User: The target is an amino acid ABC transporter substrate-binding protein from Deinococcus: MLRFRIHLAHLALLGSIIGLASPVQAAGLANIQGKGQFKLAFSTAQPPLINQNGAAFEGFATELLSIIGKQMKVSTITWRKVGTPEALMQGLRSGNYDAVIDSQLPQPLSDVTLSKPLACTGGVILARPGGPTYDNELKGKRVAVVTGSSYFYYVRNLPFEKQVNVFNDDDQALLAFLTGKMDALVMDRYAALKMFKAAGAKVIQVSPLLWSQDITLVMNRSSGTELSANNEVLGPVNIALKKMLADGSYTALSKKYFGQDVRCVL

The starting nanobody, numbered sequentially along its chain, is: QVQLVEYGGGSVQAGGYLRLSCVASGSTSGIGAMGWYRQAPGKERELVASITGGGTTDYADSVKGRFTISRDNAKNTVYLQMNSLKPEDTAVYYCAAWTIYSPEPDYWGQGTQVTVSS

Here is the predicted structure of the unmutated complex.
């Protein structure tokens, strides 16, 4: 049957491609400068941090990395959205893109090098003005959390009496809070800041971080004991970030997207 | 991975004081609390003090009023000020860290010896 001649040609090409499946090294700086590309990917849409809207990629992370890329003389940055955090990491290991950024990476991360944190999220308390600001002020309070979230475990593990109420999503938890059924809502910082921007300081307040969750740029490790300072790409990323933190441009960009500075305090 | 390194252990006479510190390094993302355990010879390891990222402290009854835990979030460092030390405070002191997912510590330091002589 002559119907399989295409498969034989693809088999020969696959044999050649097998040689190209060697372990992938981290991209070098020279490769992404000039006429090269810096190929970035994420999986978890999390506005205002990062999102795909049709053909466009938008958010704090995209603009931040554009500014950092210009400081590093990177001419082209491209973005992809991948379906899951697991597929995102598999594509990184396979060399489908140079680096990833995501708020929900699978743990543990192995065989990678991380930038300094570009931003931080984590748990915060959303309350009415004059309400709880510190987690010890949750004592005796009615506290809303969303099901399956790490915020539930944090609140449950606090060593004092409180009434924990679990909701299916942020909107249901927020509704219970706004209608006076809950005294506080423990939730993601970025979601809380979005609600603060919409509702205003007369209606809600957002606490400092209860804990930090770093948002980093993640690349394949180029050597066994590589630190980000010694990485050809991440070292310059860290330097550019430090400059932006010092000269006020980070704060300005952060306020544009979040209404406040989201740098990692820690 | 998080590495915890203790400092400040040593020998002191009863009634004296010591200050322990624990520096966390590596990826400290998702750490919700840090604290101190101790293990005296022939005894089980026991929680001495803990502090959450939000500042809530908790103490073993045996140390309340004598020990104070504090945290410097900018330095990823937790301190244990130990005052009015007694011979029964003699132990190896371990720094510990909890992720926000676990009721038990996920990370441990190597420990530092505290010896209180009478």
């Amino acid at each position: 049957m002559l119907r399989f001649r295409i498969h034989l040609a693809h088999l020969a090409l696959l044999g050649s491609i097998i040689g190209l499946a060697s372990p992938v090294q981290a991209a070098g700086l020279a490769n992404i400068q000039g006429k090269g590309q810096f190929k970035l990917a994420f999986s978890t849409a999390q506005p205002p941090l990062i999102n795909q809207n049709g053909a466009a990629f938008e958010g704090f992370a995209t603009e931040l990395l554009s500014i950092i890329g210009k400081q590093m003389k990177v001419s082209t940055i491209t973005w992809r959205k991948v379906g899951t955090p697991e597929a995102l990491m598999q594509g990184l290991r396979s060399g489908n893109y140079d680096a990833v950024i995501d708020s929900q990476l699978p743990q543990p991360l192995s065989d990678v090098t991380l930038s300094k944190p570009l931003a931080c999220t984590g748990g915060v308390i959303l309350a009415r003005p004059g309400g709880p600001t510190y987690d010890n002020e949750l004592k005796g309070k009615r506290v809303a959390v969303v099901t399956g979230s790490s915020y539930f475990y944090y609140v449950r593990n606090l060593p004092f009496e409180k009434q924990v109420n679990v909701f299916n999503d942020d909107d249901q938890a927020l509704l219970a809070f706004l209608t006076g059924k809950m005294d506080a809502l423990v939730m993601d910082r970025y979601a809380a800041l979005k609600m603060f921007k919409a509702a205003g300081a007369k209606v809600i307040q957002v606490s400092p971080l209860l804990w930090s969750q770093d948002i980093t740029l993640v690349m394949n490790r180029s050597s066994g004991t590589e630190l980000s300072a010694n990485n050809e790409v991440l070292g310059p990323v860290n330097i550019a970030l430090k400059k932006m933190l010092a000269d006020g441009s980070y704060t300005a960009l952060s306020k544009k997207y979040f209404g406040q500075d989201v740098r990692c305090v820690l | 991975q998080v590495q915890l390194v203790e400092y400040g252990g040593g020998s002191v006479q009863a009634g004296g004081y010591l200050r322990l510190s624990c520096v966390a390094s590596g990826s400290t993302s998702g750490i919700g609390a840090m604290g101190w355990y101790r293990q005296a010879p022939g005894k089980e390891r026991e929680l001495v003090a803990s502090i959450t990222g939000g500042g809530t402290t908790d103490y073993a009854d045996s140390v309340k009023g004598r020990f104070t835990i504090s945290r410097d979030n900018a330095k990823n460092t937790v301190y244990l000020q130990m005052n009015s030390l007694k011979p029964e405070d003699t132990a190896v002191y371990y720094c510990a860290a909890w992720t926000i997912y676990s009721p038990e510590p996920d990370y441990w330091g190597q420990g530092t010896q505290v010896t209180v002589s009478s």

Advisor: All structures and outcomes here are computed predictions, with no binding measurements behind them.

User: The first change is P103->D in the binder's CDR3, where the proline only grazes the target's N157. What happens?

Advisor: Predicted affinity rises, and this variant becomes the running best. D103 forms a salt bridge with the target's R156 and a hydrogen bond with N157, while the binder's S29 gains a hydrogen bond to the target's Q213. A carboxylate probably suits this spot because the helix opposite offers a positive charge beside an amide donor, and proline can use neither.

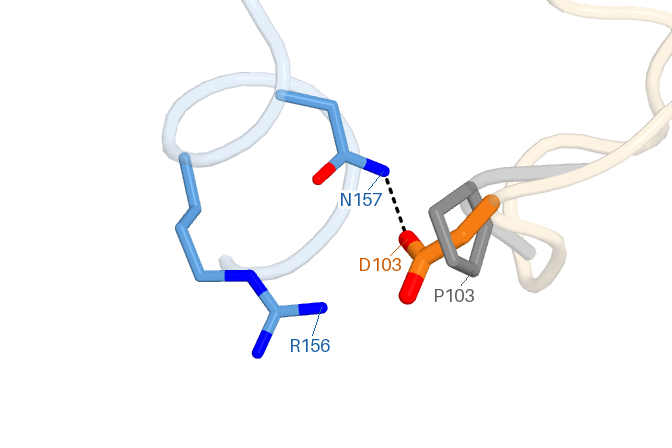
P103->D beside the target's R156 and N157, with the old side chain gray, the new one orange and target residues blue. These views use one predicted model apiece and draw its polar contacts as dashes; only those that persist from model to model count as bonds in the text.

User: In CDR1, S29 hydrogen-bonds to the target's Q213 and to the backbone of D214, and rests against D214. What does S29->A do?

Advisor: The variant is predicted to bind worse than the running best. A29 only brushes the target's S212, Q213 and D214. Alanine is essentially serine without the hydroxyl, so the lost hydrogen bonds to this strand are the likely cost.

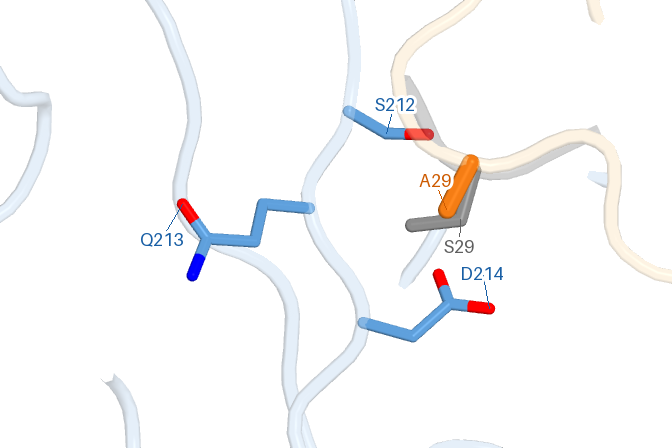
S29->A with the target's S212, Q213 and D214.

User: How about T56->I with Y101->T? In CDR2, T56 hydrogen-bonds to the target's D135 and the N136 backbone, and packs against P159 and F160. In CDR3, Y101 lies against the target's S150 and Y153.

Advisor: The pair is computed to be strongly unfavorable, and the binder cannot be placed with confidence. There are no reliable new contacts to read. Isoleucine lacks threonine's hydroxyl, a plausible problem beside the target's D135, but this variant cannot separate the two changes.

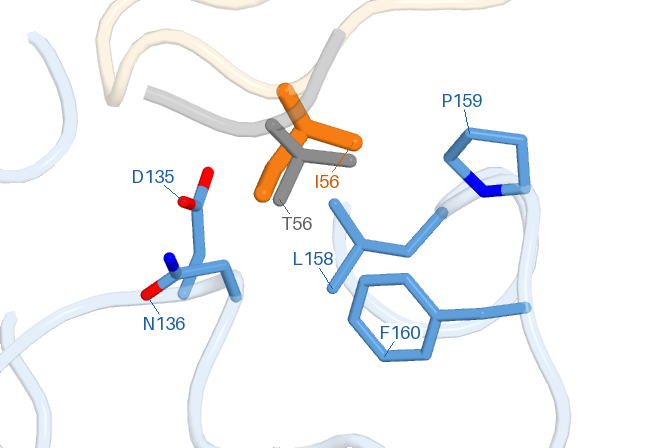
T56->I with the target's D135, N136, L158, P159 and F160.

User: What about S29->I, replacing the serine that bonds to the target's Q213 and D214?

Advisor: It underperforms the running best in silico. I29 keeps no consistent contact with the target. Both a small and a larger nonpolar side chain lose ground here, which suggests that the hydroxyl is what serine contributes.

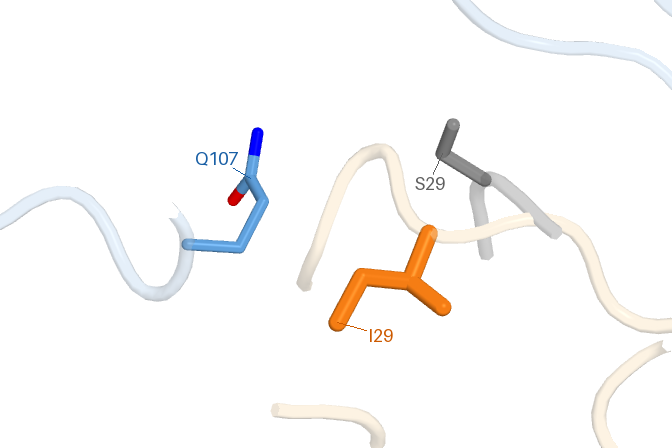
S29->I with the target's Q107, the old binder overlaid on the new pose.

User: G54 in CDR2 makes a backbone hydrogen bond to the target's Y154. How does G54->N fare?

Advisor: Predicted affinity is about unchanged, so the running best stands. N54 packs against the target's Y134 and D135 and hydrogen-bonds to the D135 backbone. However, the bond to Y154 goes, as do the bond from the binder's S29 to Q213 and the one from its T56 backbone to D135. Gains and losses seem to cancel.

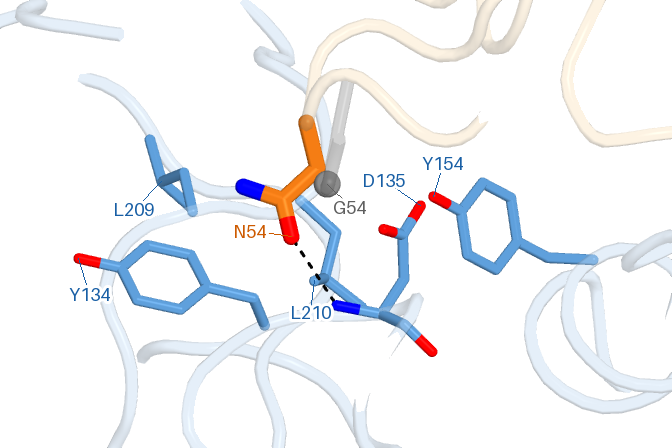
G54->N with the target's Y134, D135, Y154, L209 and L210.

User: And G54->Q, replacing that same glycine with its bond to the target's Y154?

Advisor: This variant is predicted to bind better and becomes the running best. It gives up the same bonds as the asparagine variant, but Q54 packs against the target's Y134, D135 and L210 and hydrogen-bonds to the backbones of both D135 and L209. The extra methylene probably lets the amide bridge two stretches of the target that are far apart in sequence.

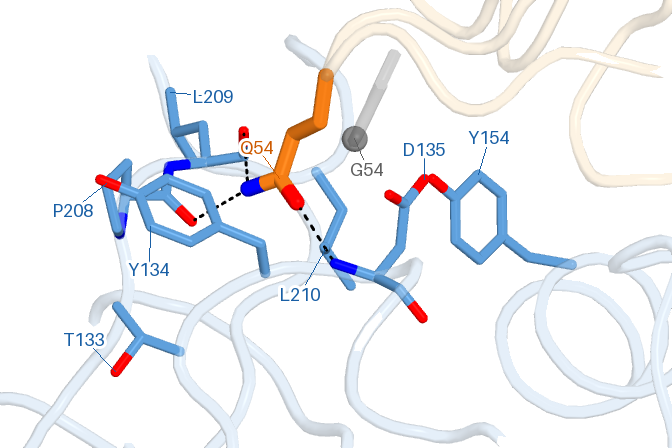
G54->Q with the target's T133, Y134, D135, Y154, P208, L209 and L210.

User: What if Q54->R replaces that glutamine, which links the target's D135 and L209 backbones?

Advisor: Predicted affinity falls. R54 packs against the target's Y134, P208 and L210 but makes neither backbone bond, and a new bond from the binder's Q1 to the target's L109 backbone does not compensate. The site appears to reward a well-placed amide more than length or positive charge.

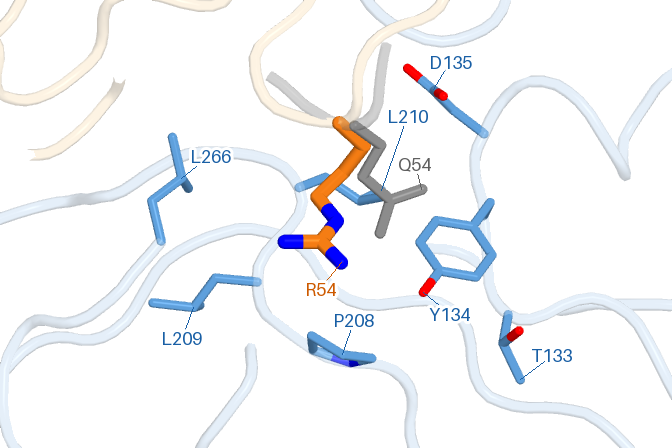
Q54->R with the target's T133, Y134, D135, P208, L209, L210 and L266.

User: Consider T52->I with I100->V. T52 in CDR2 hydrogen-bonds to the target's D135, and I100 in CDR3 sits against the target's S150 and W211.

Advisor: Together they underperform by a wide margin in silico. I52 packs against the target's Y154 and P159 but loses the bond to D135, while V100 keeps isoleucine's partners. Elsewhere, the binder's Q54 gains a backbone bond to D135, and its framework residue N73 leaves the target's L266. The missing hydroxyl at 52 is the likelier cause, though neither change is tested alone.

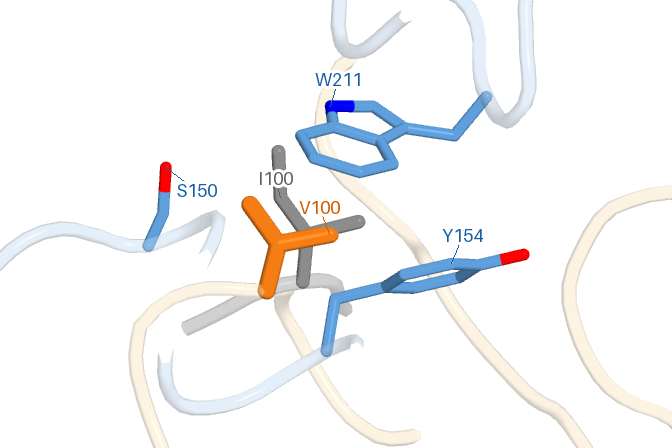
I100->V with the target's S150, Y154 and W211.

User: The binder's T56 bonds to the target's D135 and the N136 backbone, and touches P159 and F160. What comes of T56->Y?

Advisor: Predicted affinity falls sharply. Y56 packs against the target's N136, P159 and F160, but the hydrogen bonds vanish, and the binder's Q54 stops packing against D135. Tyrosine has a hydroxyl too, but presumably holds it too far out to serve the same partners.

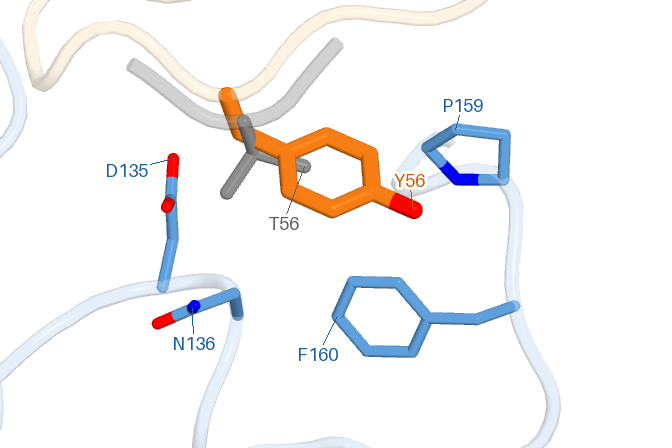
T56->Y with the target's D135, N136, P159 and F160.

User: In the running best, Y101 rests on the target's S150. What does Y101->G do?

Advisor: The change is computed to be roughly neutral and is not kept. G101 barely reaches the target's S150 and Y153, and the binder's N73 loses contact with L266. Removing the whole ring costs so little that it probably contributes little.

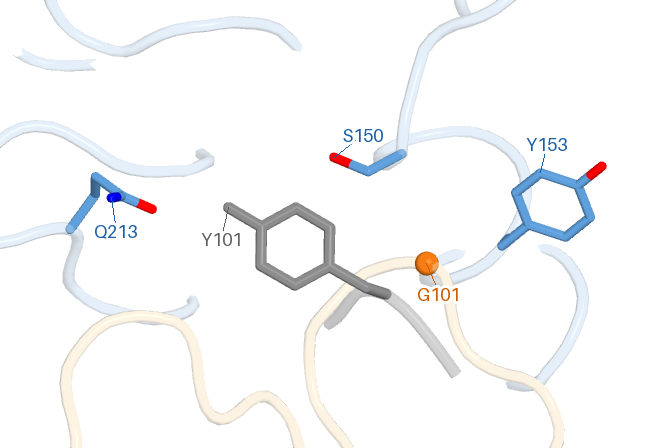
Y101->G with the target's S150, Y153 and Q213.

User: What about S29->H with S102->Y? S29 packs against the target's D214 and bonds to its backbone, while S102 in CDR3 just grazes the target's N157.

Advisor: This variant is predicted to bind far worse, and no dependable arrangement of the complex emerges. Both changes put a ring in place of a small serine, so crowding is possible, as is loss of the bond to the target's D214. Neither change can be singled out.

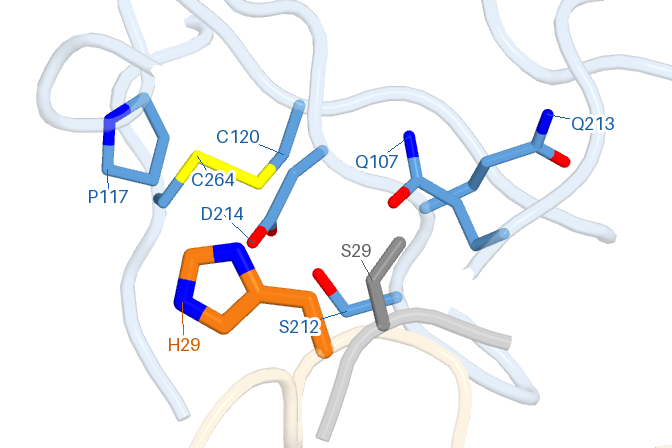
S29->H overlaid on the earlier design's pose, with the target's Q107, P117, C120, S212, Q213, D214 and C264.

User: And Y101->K, replacing the tyrosine that lies on the target's S150?

Advisor: It performs about level with the running best in silico and is not adopted. K101 only skims the target's S150 and Y153, and the binder's N73 again leaves L266. With tyrosine, glycine and lysine all comparable, this position looks tolerant.

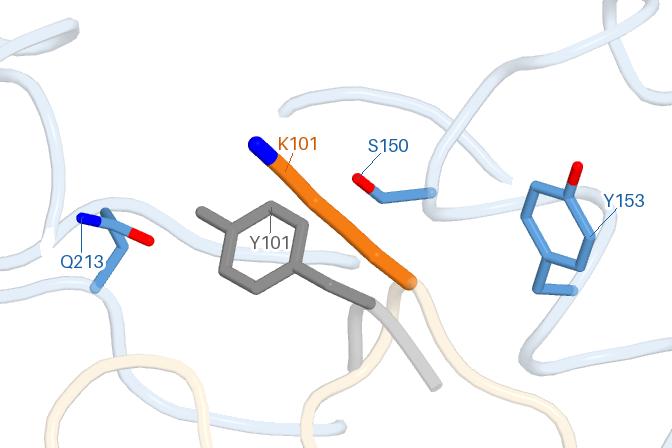
Y101->K with the target's S150, Y153 and Q213.

User: How does T52->N with Q54->Y fare? T52 bonds to the target's D135, and Q54 bonds to the D135 and L209 backbones while packing against Y134, D135 and L210.

Advisor: The combination is computed to be highly unfavorable, and the binder's placement becomes uncertain. Both changes alter residues that hold the target's D135, so disruption there is a reasonable guess, but their separate effects are unknown.

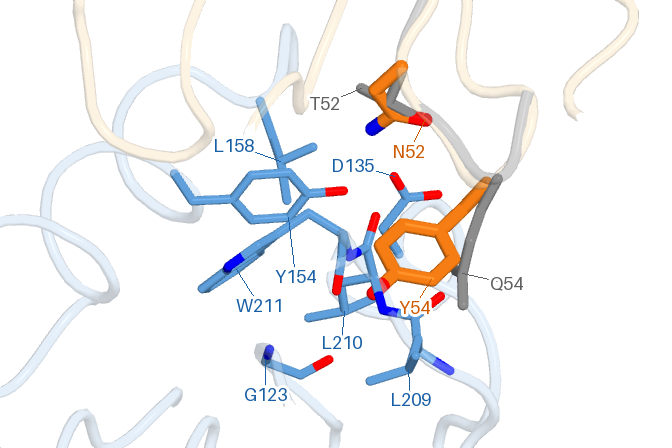
Q54->Y and T52->N overlaid on the earlier design's pose, with the target's G123, D135, Y154, L158, L209, L210 and W211.

User: G53 in CDR2 has only glancing contact with the target's L210. What does G53->W give?

Advisor: Predicted affinity stays about the same, and glycine is retained. W53 packs against the target's L210 and W211, while the binder's N73 loses L266. There seems to be room for a large ring, but the contacts do not clearly explain why it brings no gain.

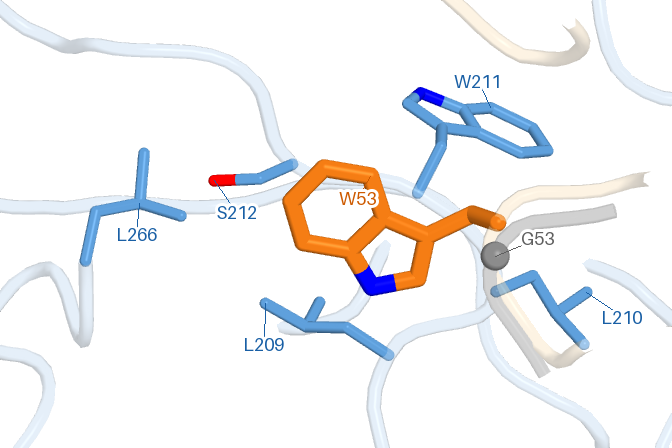
G53->W with the target's L209, L210, W211, S212 and L266.

User: What about T56->V, replacing the threonine that bonds to the target's D135 and N136 and packs against P159 and F160?

Advisor: The variant is predicted to bind worse. V56 packs against the target's D135, N136, P159 and F160 without hydrogen bonds, and the binder's N73 leaves L266. Valine has nearly threonine's shape, with a methyl for the hydroxyl, so this is good evidence that the hydroxyl matters. Tyrosine's larger drop may reflect added bulk on top of the lost bonds.

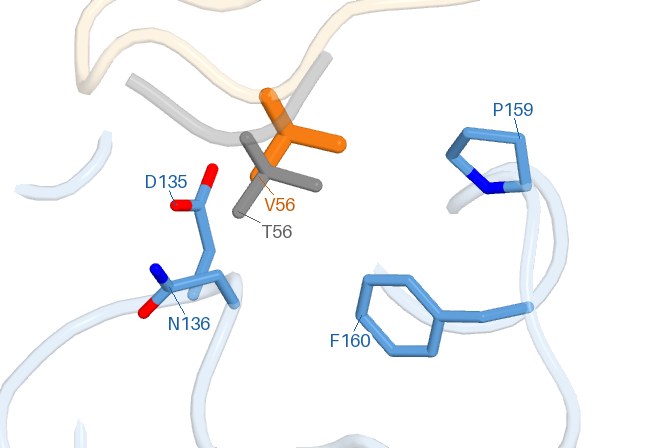
T56->V with the target's D135, N136, P159 and F160.

User: What happens with I100->F plus Y101->L? I100 contacts the target's S150 and W211, and Y101 contacts S150.

Advisor: The pair outperforms the running best in silico and takes its place. F100 gives up the target's W211 and lies along the helix, against S150, Y153, Y154 and N157. L101 only brushes Y153, and the binder's N73 leaves L266. A phenyl ring plausibly suits this tyrosine-rich face, and position 101 has looked tolerant, but no variant isolates F100, so the gain belongs to the pair.

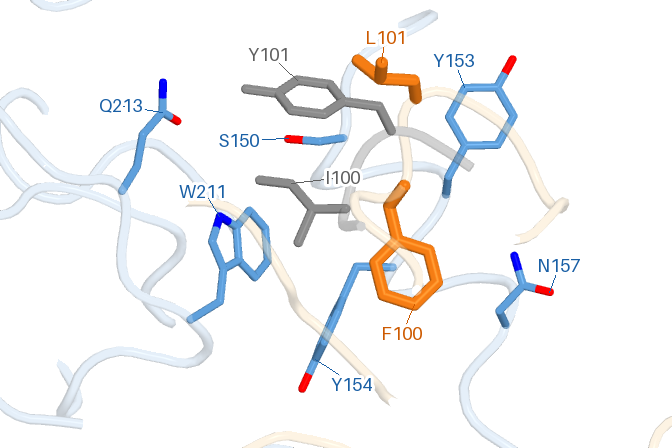
I100->F and Y101->L with the target's S150, Y153, Y154, N157, W211 and Q213.

User: The binder's S102 now lightly touches the target's Y153. What does S102->W do?

Advisor: Predicted affinity falls steeply, and the complex has no trustworthy predicted arrangement. Contacts therefore cannot explain the result. Tryptophan may crowd the target's helix or distort CDR3 between F100 and D103, which would also fit the earlier variant carrying tyrosine at 102.

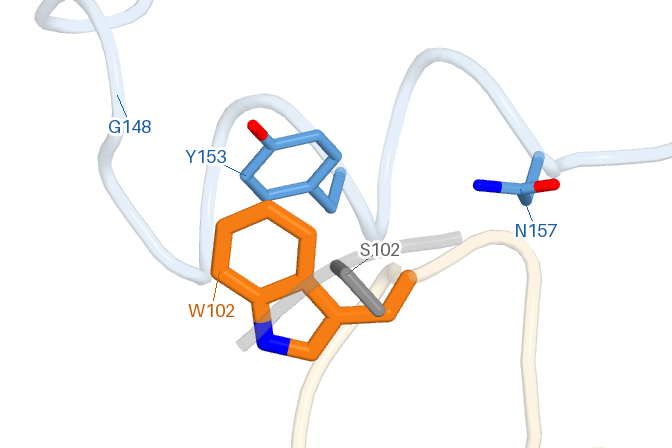
S102->W overlaid on the earlier design's pose, with the target's G148, Y153 and N157.

User: Which design is best overall?

Advisor: The one carrying P103->D, G54->Q, I100->F and Y101->L, which is predicted to bind far better than the starting nanobody and has a confidently modelled interface.

Its sequence is: QVQLVEYGGGSVQAGGYLRLSCVASGSTSGIGAMGWYRQAPGKERELVASITGQGTTDYADSVKGRFTISRDNAKNTVYLQMNSLKPEDTAVYYCAAWTFLSDEPDYWGQGTQVTVSS

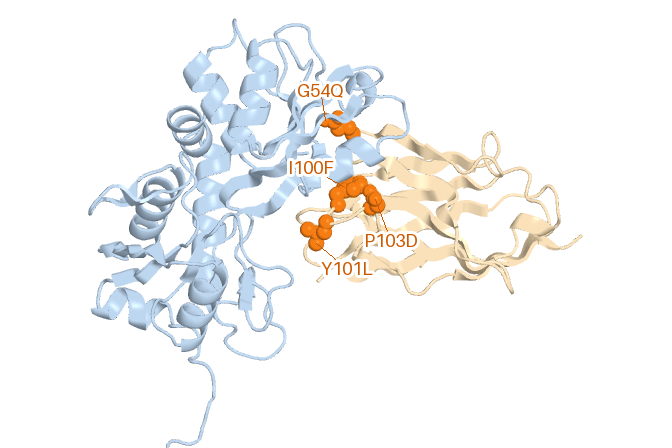
The whole final complex, with the target pale blue, the binder pale orange and side chains that differ from the start as orange spheres.

User: What does this target want from a binder?

Advisor: The predictions favor short hydroxyl side chains and a well-placed amide around the target's D135. In CDR2, that means threonine at 56, probably threonine at 52, and glutamine at 54 to reach the target's D135 and L209 backbones. In CDR1, they favor serine at 29, bonded to the target's D214 backbone, next to the backbone bond between the binder's G30 and the target's S212.

In CDR3, they favor aspartate at 103, facing the target's R156 and N157. Phenylalanine at 100, modelled with leucine at 101, suits the helix face around the target's Y153 and Y154. Binder positions 101 and 53 accept very different side chains with little predicted effect.

The predictions argue against nonpolar replacements at 29 and 56, tyrosine at 56, arginine at 54 and a bulky ring at 102, and less certainly against replacing T52. Added packing tends not to make up for lost hydrogen bonds around the target's D135.